# Mutating an antibody Fv against a dodecin domain protein

The target was a dodecin domain-containing protein from an Acidimicrobiia bacterium: MPDRLDSNAVKIIEIMGVSTKSYEEAVDHAVAKAAESINGITNVEIITQTATVRDGNVVRYEATVKLSFVVR

The starting binder was this antibody Fv: VH: EVQLVESGGGLVKPGGSLRLSCAASGFTFSDYYMHWVRQAPGKGLEWVSSIYTDSDTTYYADSVKGRFTISRDNSGNSLFLQMNSLRVEDTAVYYCARQLLYITQSIFFYLIDNWGQGTLVTVSS VL: QSVLTQTPSASGTPGQRVTISCSGSRSDINSLFVYWFQQFPGAAPQLLIYRNDERASGVPARFSGSKSDTSASLAISGLRSEDEAHYYCAAFDLKKRVHVFGGGTKVTVL

Backbone model:
């Protein structure tokens, strides 16, 4: 079953994505970067959302995510 | 009230050019990824091109690479598709579509949530 | 070519249940979420189901979605004449960074 999830184990990595626009885009940047080298991502979980603030304005949205994928 | 209104379609000969426009209202346009999706008469949906909020990150279907250019004017709430070297197989209704990036309770997902009415492009000699 | 495969048609009489399937040809299409559009003749597609099984606002409860390891399904219970339309599945290709669409299923109410 080449398209099926049938492993008793998954690999998990953590990546912080960043964006000047939003947390949603920060998450997408993390997922996009991981997908360059990882196939079969089955889950994305948001762990933390933080921000860099300068002069009362958010200048960088930061999202740390756990990405799950099947080990082969 | 999310609204997307396409314009610029019409009849053109093979090898010609058209520029499609999409006027957006009812949301903060600059915060959303945008797409062009087309539908040939009597056929299914085919994704054509995407542009991210930075106006620089773009993606194209293989069938249109090198011929079509997506762009956006975030201050003018407008999305564009420049179509060059048009072919008969480019005949379709072209839709402007909004992508939603969505976080709820630590869950993240992608979808297209809103479509314009479409503009017809006919490529015929 | 469509990355997501749908049967081209399905039919039923009023009150019946119709099920539409959608399957991916690549493993990375099965990794996250499938969503569904309804398209009436001459109109733009409208979001019907997202996140595999969540109904969009205003969508009647007789529409339901599900996903398994091998495919996604849309079911219409209590079929009505106004349900006659084309139905498309869609997913996001994480590697290619694009939305992909199924070929569509025409539902006919007999």

Heavy- and light-chain residues carry the prefixes H: and L: and are numbered sequentially along each chain; target residues have no prefix. All structures and binding changes came from computational predictions, not measurements.

The site comprised a helix bearing acidic E24, E25 and D28 beside nonpolar V27 and V31, followed by a loop and a strand. D28 accepted hydrogen bonds from H:Y33 and H:Y110 and formed a salt bridge with L:R97. CDR-H3 stretched from the helix to strand residue I46, while CDR-L3 reached loop residues N39 and I41. Each step mutated the best design so far, called the parent sequence.

## Step 1: H:Y33N and L:L94K

For the H:Y33N and L:L94K variant, predicted binding deteriorated sharply. In CDR-H1, H:Y33 had rested against E25 and D28, while L:L94 in CDR-L3 had covered V31 and I41. The variant could not be placed reliably. Losing a ring and bringing charge to a nonpolar patch may both have hurt.

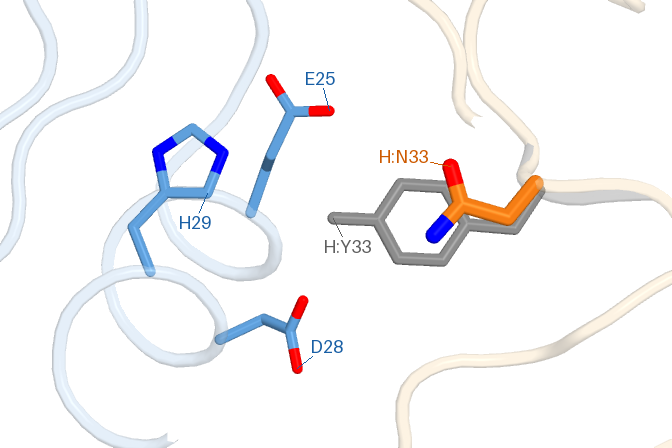
H:Y33N is overlaid on the parent pose near E25, D28 and H29, with the old side chain gray, the new one orange and target residues blue. The close-ups each come from a single predicted structure, whose polar contacts are dashed; the text counts only contacts that most of the models share.

## Step 2: H:F108P and H:Y110A

Relative to the parent sequence, H:F108P with H:Y110A greatly weakened the modelled association. These CDR-H3 rings had lain on the helix, H:F108 against V27 and D28, and H:Y110 bonded to D28. No dependable pose emerged, plausibly because proline and alanine replace neither the aromatic surface nor the hydroxyl.

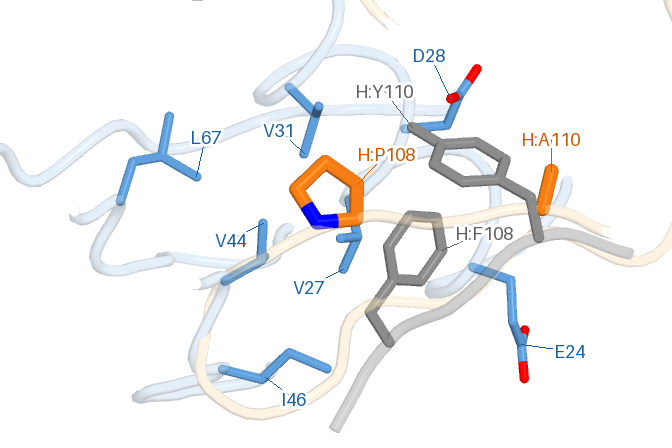
H:F108P and H:Y110A are overlaid on the parent pose near V27, D28 and V31.

## Step 3: L:R26K and L:N30Q

The thing to know about L:R26K with L:N30Q is that it strengthened the predicted interaction. Neither residue at CDR-L1 position 26 made lasting target contact. L:N30 had made none either, but L:Q30 grazed N39, G40 and I41, so its extra reach may have helped. Both mutations entered the parent sequence.

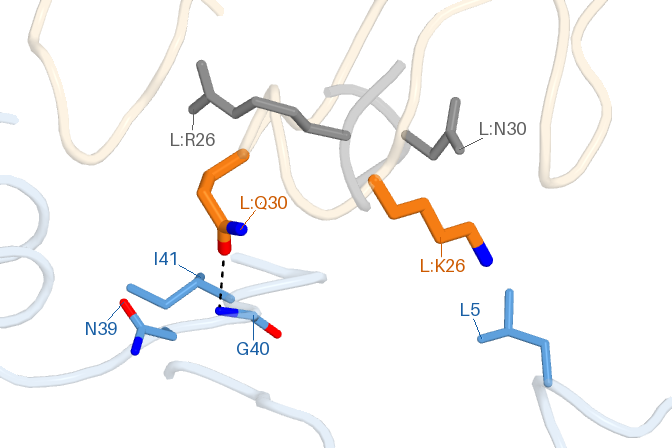
L:N30Q and L:R26K appear with N39, G40 and I41, the old binder overlaid on the new pose.

## Step 4: H:D31N and H:T53K

With H:D31N and H:T53K, computed binding fell steeply. H:D31 had brushed K21, and H:T53 in CDR-H2 had hydrogen-bonded to E25. Lysine might seem suited to an acidic helix, but both mutations made the binder more positive near K21. Repulsion is only a guess, since the variant's placement was uncertain.

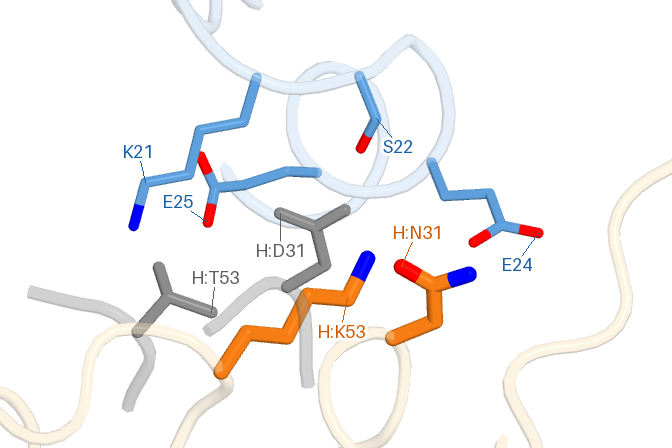
H:T53K and H:D31N are shown with K21, E24 and E25.

## Step 5: H:L101P and H:I103Y

Compared with the parent sequence, H:L101P and H:I103Y left the predicted association far weaker. In CDR-H3, H:L101 had leaned on E24, and H:I103 had nestled among Y23, E24 and I46. The variant found no trustworthy pose. Proline may have distorted the loop, or tyrosine may have been too bulky.

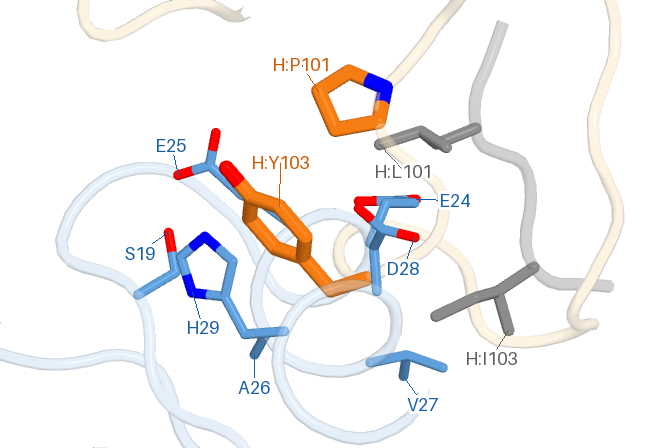
H:I103Y and H:L101P are superposed on the parent pose near E24, E25 and D28.

## Step 6: H:I103G and H:F108L

The pair H:I103G and H:F108L severely weakened the modelled interaction. Glycine gave up the contacts with Y23, E24 and I46, and leucine kept V27 but lost E24 and D28. The binder shifted, breaking the backbone hydrogen bond between H:S106 and I46 and pulling L:L32 off T42 and N43. New contacts with K21, E24 and V31 apparently could not make up for the smaller side chains and the loosened hold on the strand.

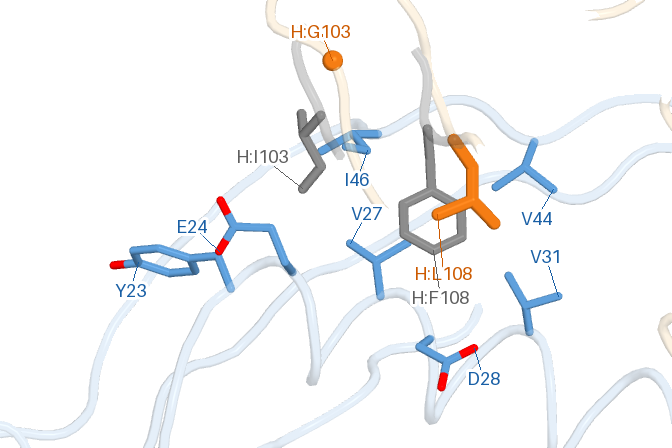
H:F108L and H:I103G are shown with Y23, E24, V27, D28 and I46.

## Step 7: H:S106M and H:Y110K

For H:S106M with H:Y110K, expected binding deteriorated greatly. H:S106 had hydrogen-bonded to the I46 backbone through both its own backbone and its hydroxyl, and H:Y110 had engaged D28. No reliable arrangement was found. Methionine may have crowded the strand, while lysine, though complementary to D28 in charge, lacks tyrosine's flat packing surface.

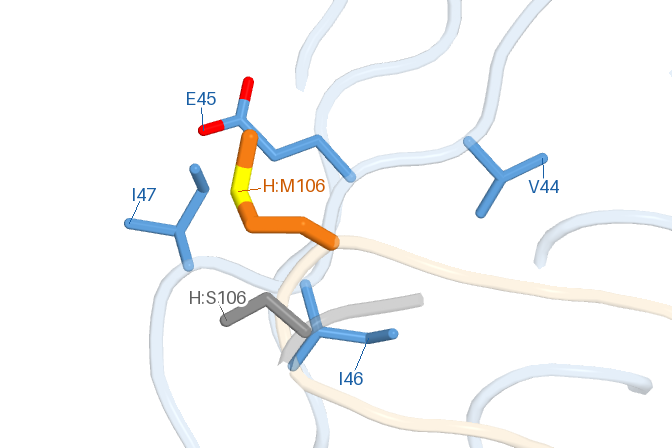
H:S106M is overlaid on the parent pose beside V44, E45 and I46.

## Step 8: H:S106D and L:L94F

Against the parent sequence, H:S106D and L:L94F made the computed association much weaker. The original residues had held the I46 backbone and the V31 and I41 patch, respectively; the new contacts could not be assigned with confidence. Aspartate's inability to donate a side-chain hydrogen bond may have mattered, as may phenylalanine's bulk.

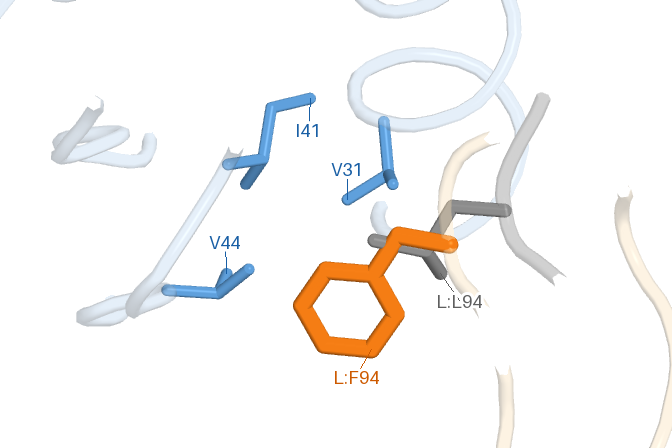
L:L94F is shown with V31, I41 and V44.

## Step 9: H:F29I and H:Q105G

The main point about H:F29I with H:Q105G is that it strengthened the modelled interaction. CDR-H1 position 29 had no persistent target contact before or after. In CDR-H3, H:G105 lightly touched I46, where glutamine had made no stable contact, and H:T53 gained a backbone hydrogen bond with K21. Glycine may have eased the loop toward the strand, though its effect was not isolated. Both mutations were carried forward.

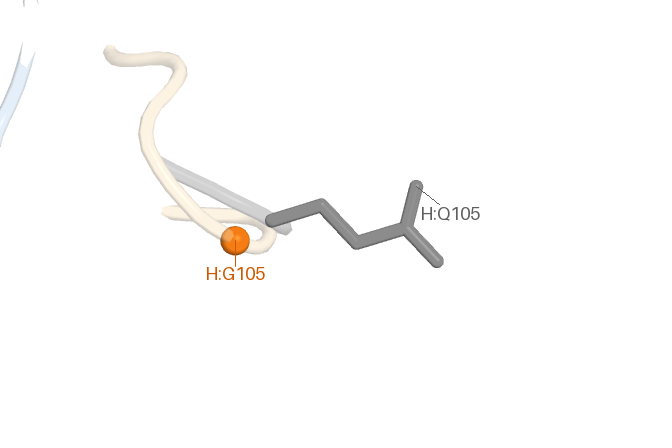
H:Q105G is shown with no target residue near enough to draw.

## Step 10: H:F108P and L:L32T

For the H:F108P and L:L32T variant, predicted binding dropped sharply. H:F108 had covered E24, V27 and D28, while L:L32 in CDR-L1 had lain along T42, N43 and V44. The pose became uncertain, perhaps because packing on both helix and strand was reduced at once.

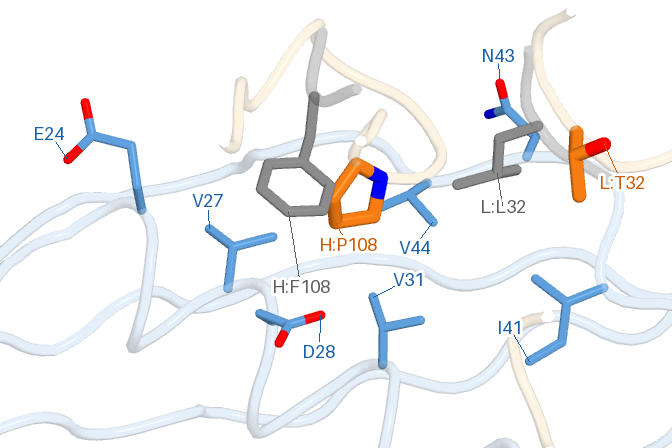
H:F108P and L:L32T are superposed on the parent pose near V27, D28, N43 and V44.

## Step 11: H:L101H and L:L94Y

Relative to the parent sequence, H:L101H with L:L94Y weakened the predicted association. Histidine met D28 where leucine had met E24 and E25, and tyrosine retained I41 but lost V31. Elsewhere, H:D31 gained a salt bridge to K21 and H:F108 reached V44, while H:T53 lost K21 and L:L32 lost V44. The aromatic replacements seemed to fit only through an unfavorable rearrangement.

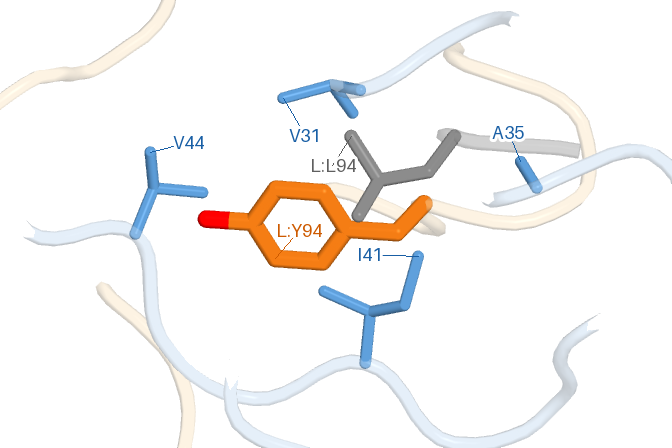
L:L94Y is shown with V31, A35, I41 and V44.

## Step 12: H:I103Q and L:L94R

Together, H:I103Q and L:L94R greatly weakened the computed interaction. H:I103 had sat against Y23, E24 and I46, and L:L94 against V31 and I41. The variant had no convincing placement, possibly because these largely nonpolar patches offer little to an amide or a charge.

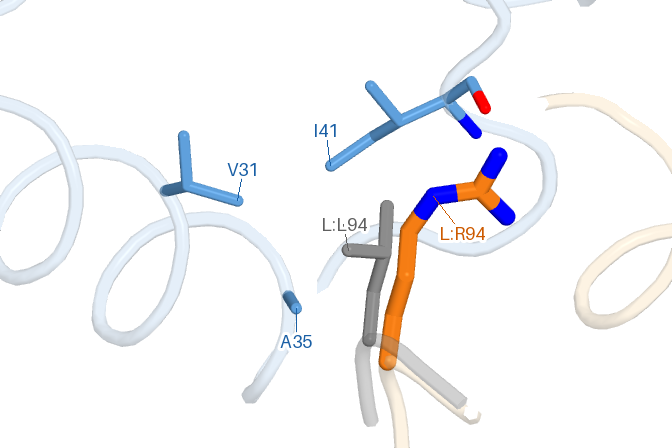
L:L94R is overlaid on the parent pose near V31, A35 and I41.

## Step 13: H:Y102G and L:Q30D

With H:Y102G and L:Q30D, predicted binding improved greatly. CDR-H3 position 102 only skimmed E24, with or without its ring. L:Q30 had been grazing I41 and T42, whereas L:D30 settled against G40 and hydrogen-bonded to its backbone. L:K95 also moved a hydrogen bond from the backbone of E36 to that of I38. A short carboxylate is a good acceptor for a backbone amide and may have secured the target's loop, although the glycine could also have contributed. Both mutations joined the parent sequence.

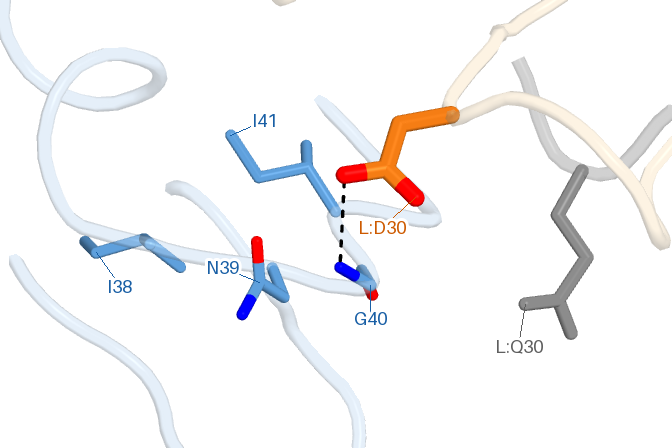
L:Q30D appears with I38, N39, G40 and I41, the old binder overlaid on the new pose.

## Step 14: H:Y33R and L:L94Q

Compared with the parent sequence, H:Y33R and L:L94Q made the modelled association far weaker. Arginine formed a salt bridge with D28, replacing tyrosine's hydrogen bond and its packing against E25 and D28. Glutamine traded packing against I41 for a bond to its backbone, and L:K95 lost its bond to I38. The new polar links were apparently poor substitutes for a close fit.

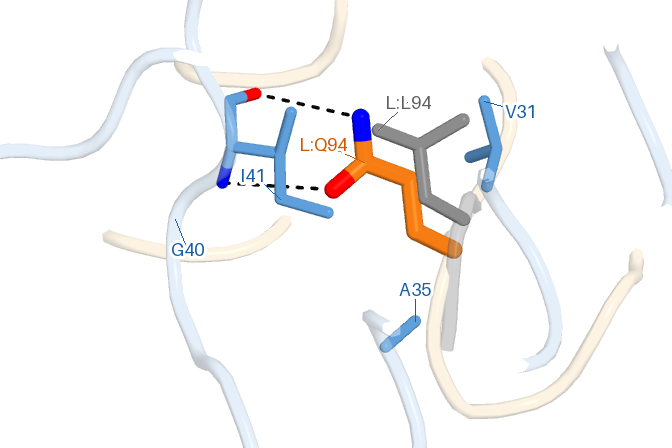
L:L94Q is shown with V31, A35, G40 and I41.

## Step 15: H:S30A and H:F108M

The thing to know about H:S30A with H:F108M is that it sharply weakened the predicted interaction. Serine and alanine alike only brushed K21. Methionine kept V27 and D28 but lost the ring's reach to E24 and V31. L:S31 gained T42, while L:D30 let go of G40 and L:L32 of N43, suggesting that the ring had also helped position the light chain.

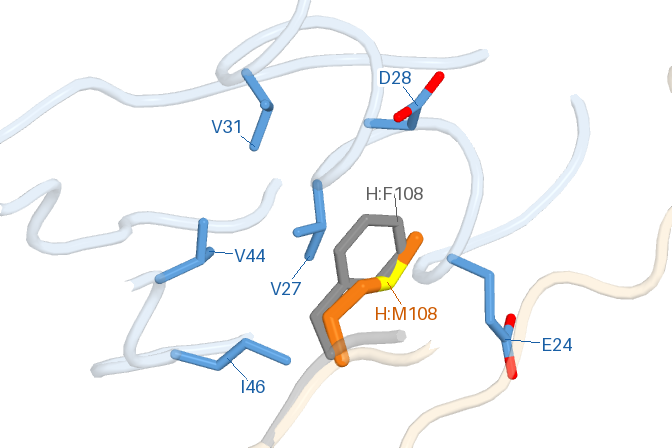
H:F108M is shown with E24, V27, D28 and V31.

## The final design

The best design came from step 13 and carried H:F29I, H:Y102G, H:Q105G, L:R26K and L:N30D, the last by way of glutamine. It was predicted to bind far better than the start, with a confidently modelled interface.

Its sequence was: VH: EVQLVESGGGLVKPGGSLRLSCAASGFTISDYYMHWVRQAPGKGLEWVSSIYTDSDTTYYADSVKGRFTISRDNSGNSLFLQMNSLRVEDTAVYYCARQLLGITGSIFFYLIDNWGQGTLVTVSS VL: QSVLTQTPSASGTPGQRVTISCSGSKSDIDSLFVYWFQQFPGAAPQLLIYRNDERASGVPARFSGSKSDTSASLAISGLRSEDEAHYYCAAFDLKKRVHVFGGGTKVTVL

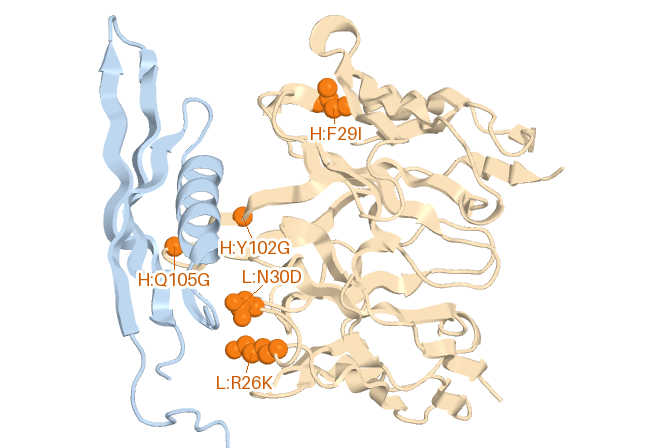
The final complex shows the target in pale blue and the binder in pale orange, with side chains that differ from the start as orange spheres.

## What this target wants from a binder

Because mutations came in pairs, preferences at single positions remain inferences. On the helix, the predictions favored tyrosines at H:33 and H:110 that both pack against and hydrogen-bond to D28, phenylalanine at H:108 over V27 and V31, leucine at H:101, and threonine at H:53 bonding to E25. Toward the loop and strand, they favored the branched nonpolar side chains of H:I103, L:L32 and L:L94, with small H:S106 paired to the I46 backbone. L:K95 and L:R97 supplied polar contacts but were never varied.

Predicted gains came from positions with little previous contact, ending with aspartate at L:30 against the G40 backbone and glycines at H:102 and H:105. The predictions argued against prolines at CDR-H3 contact positions, reshaping the nonpolar anchors, or trading them for polar or charged groups, even positive ones facing the acidic helix.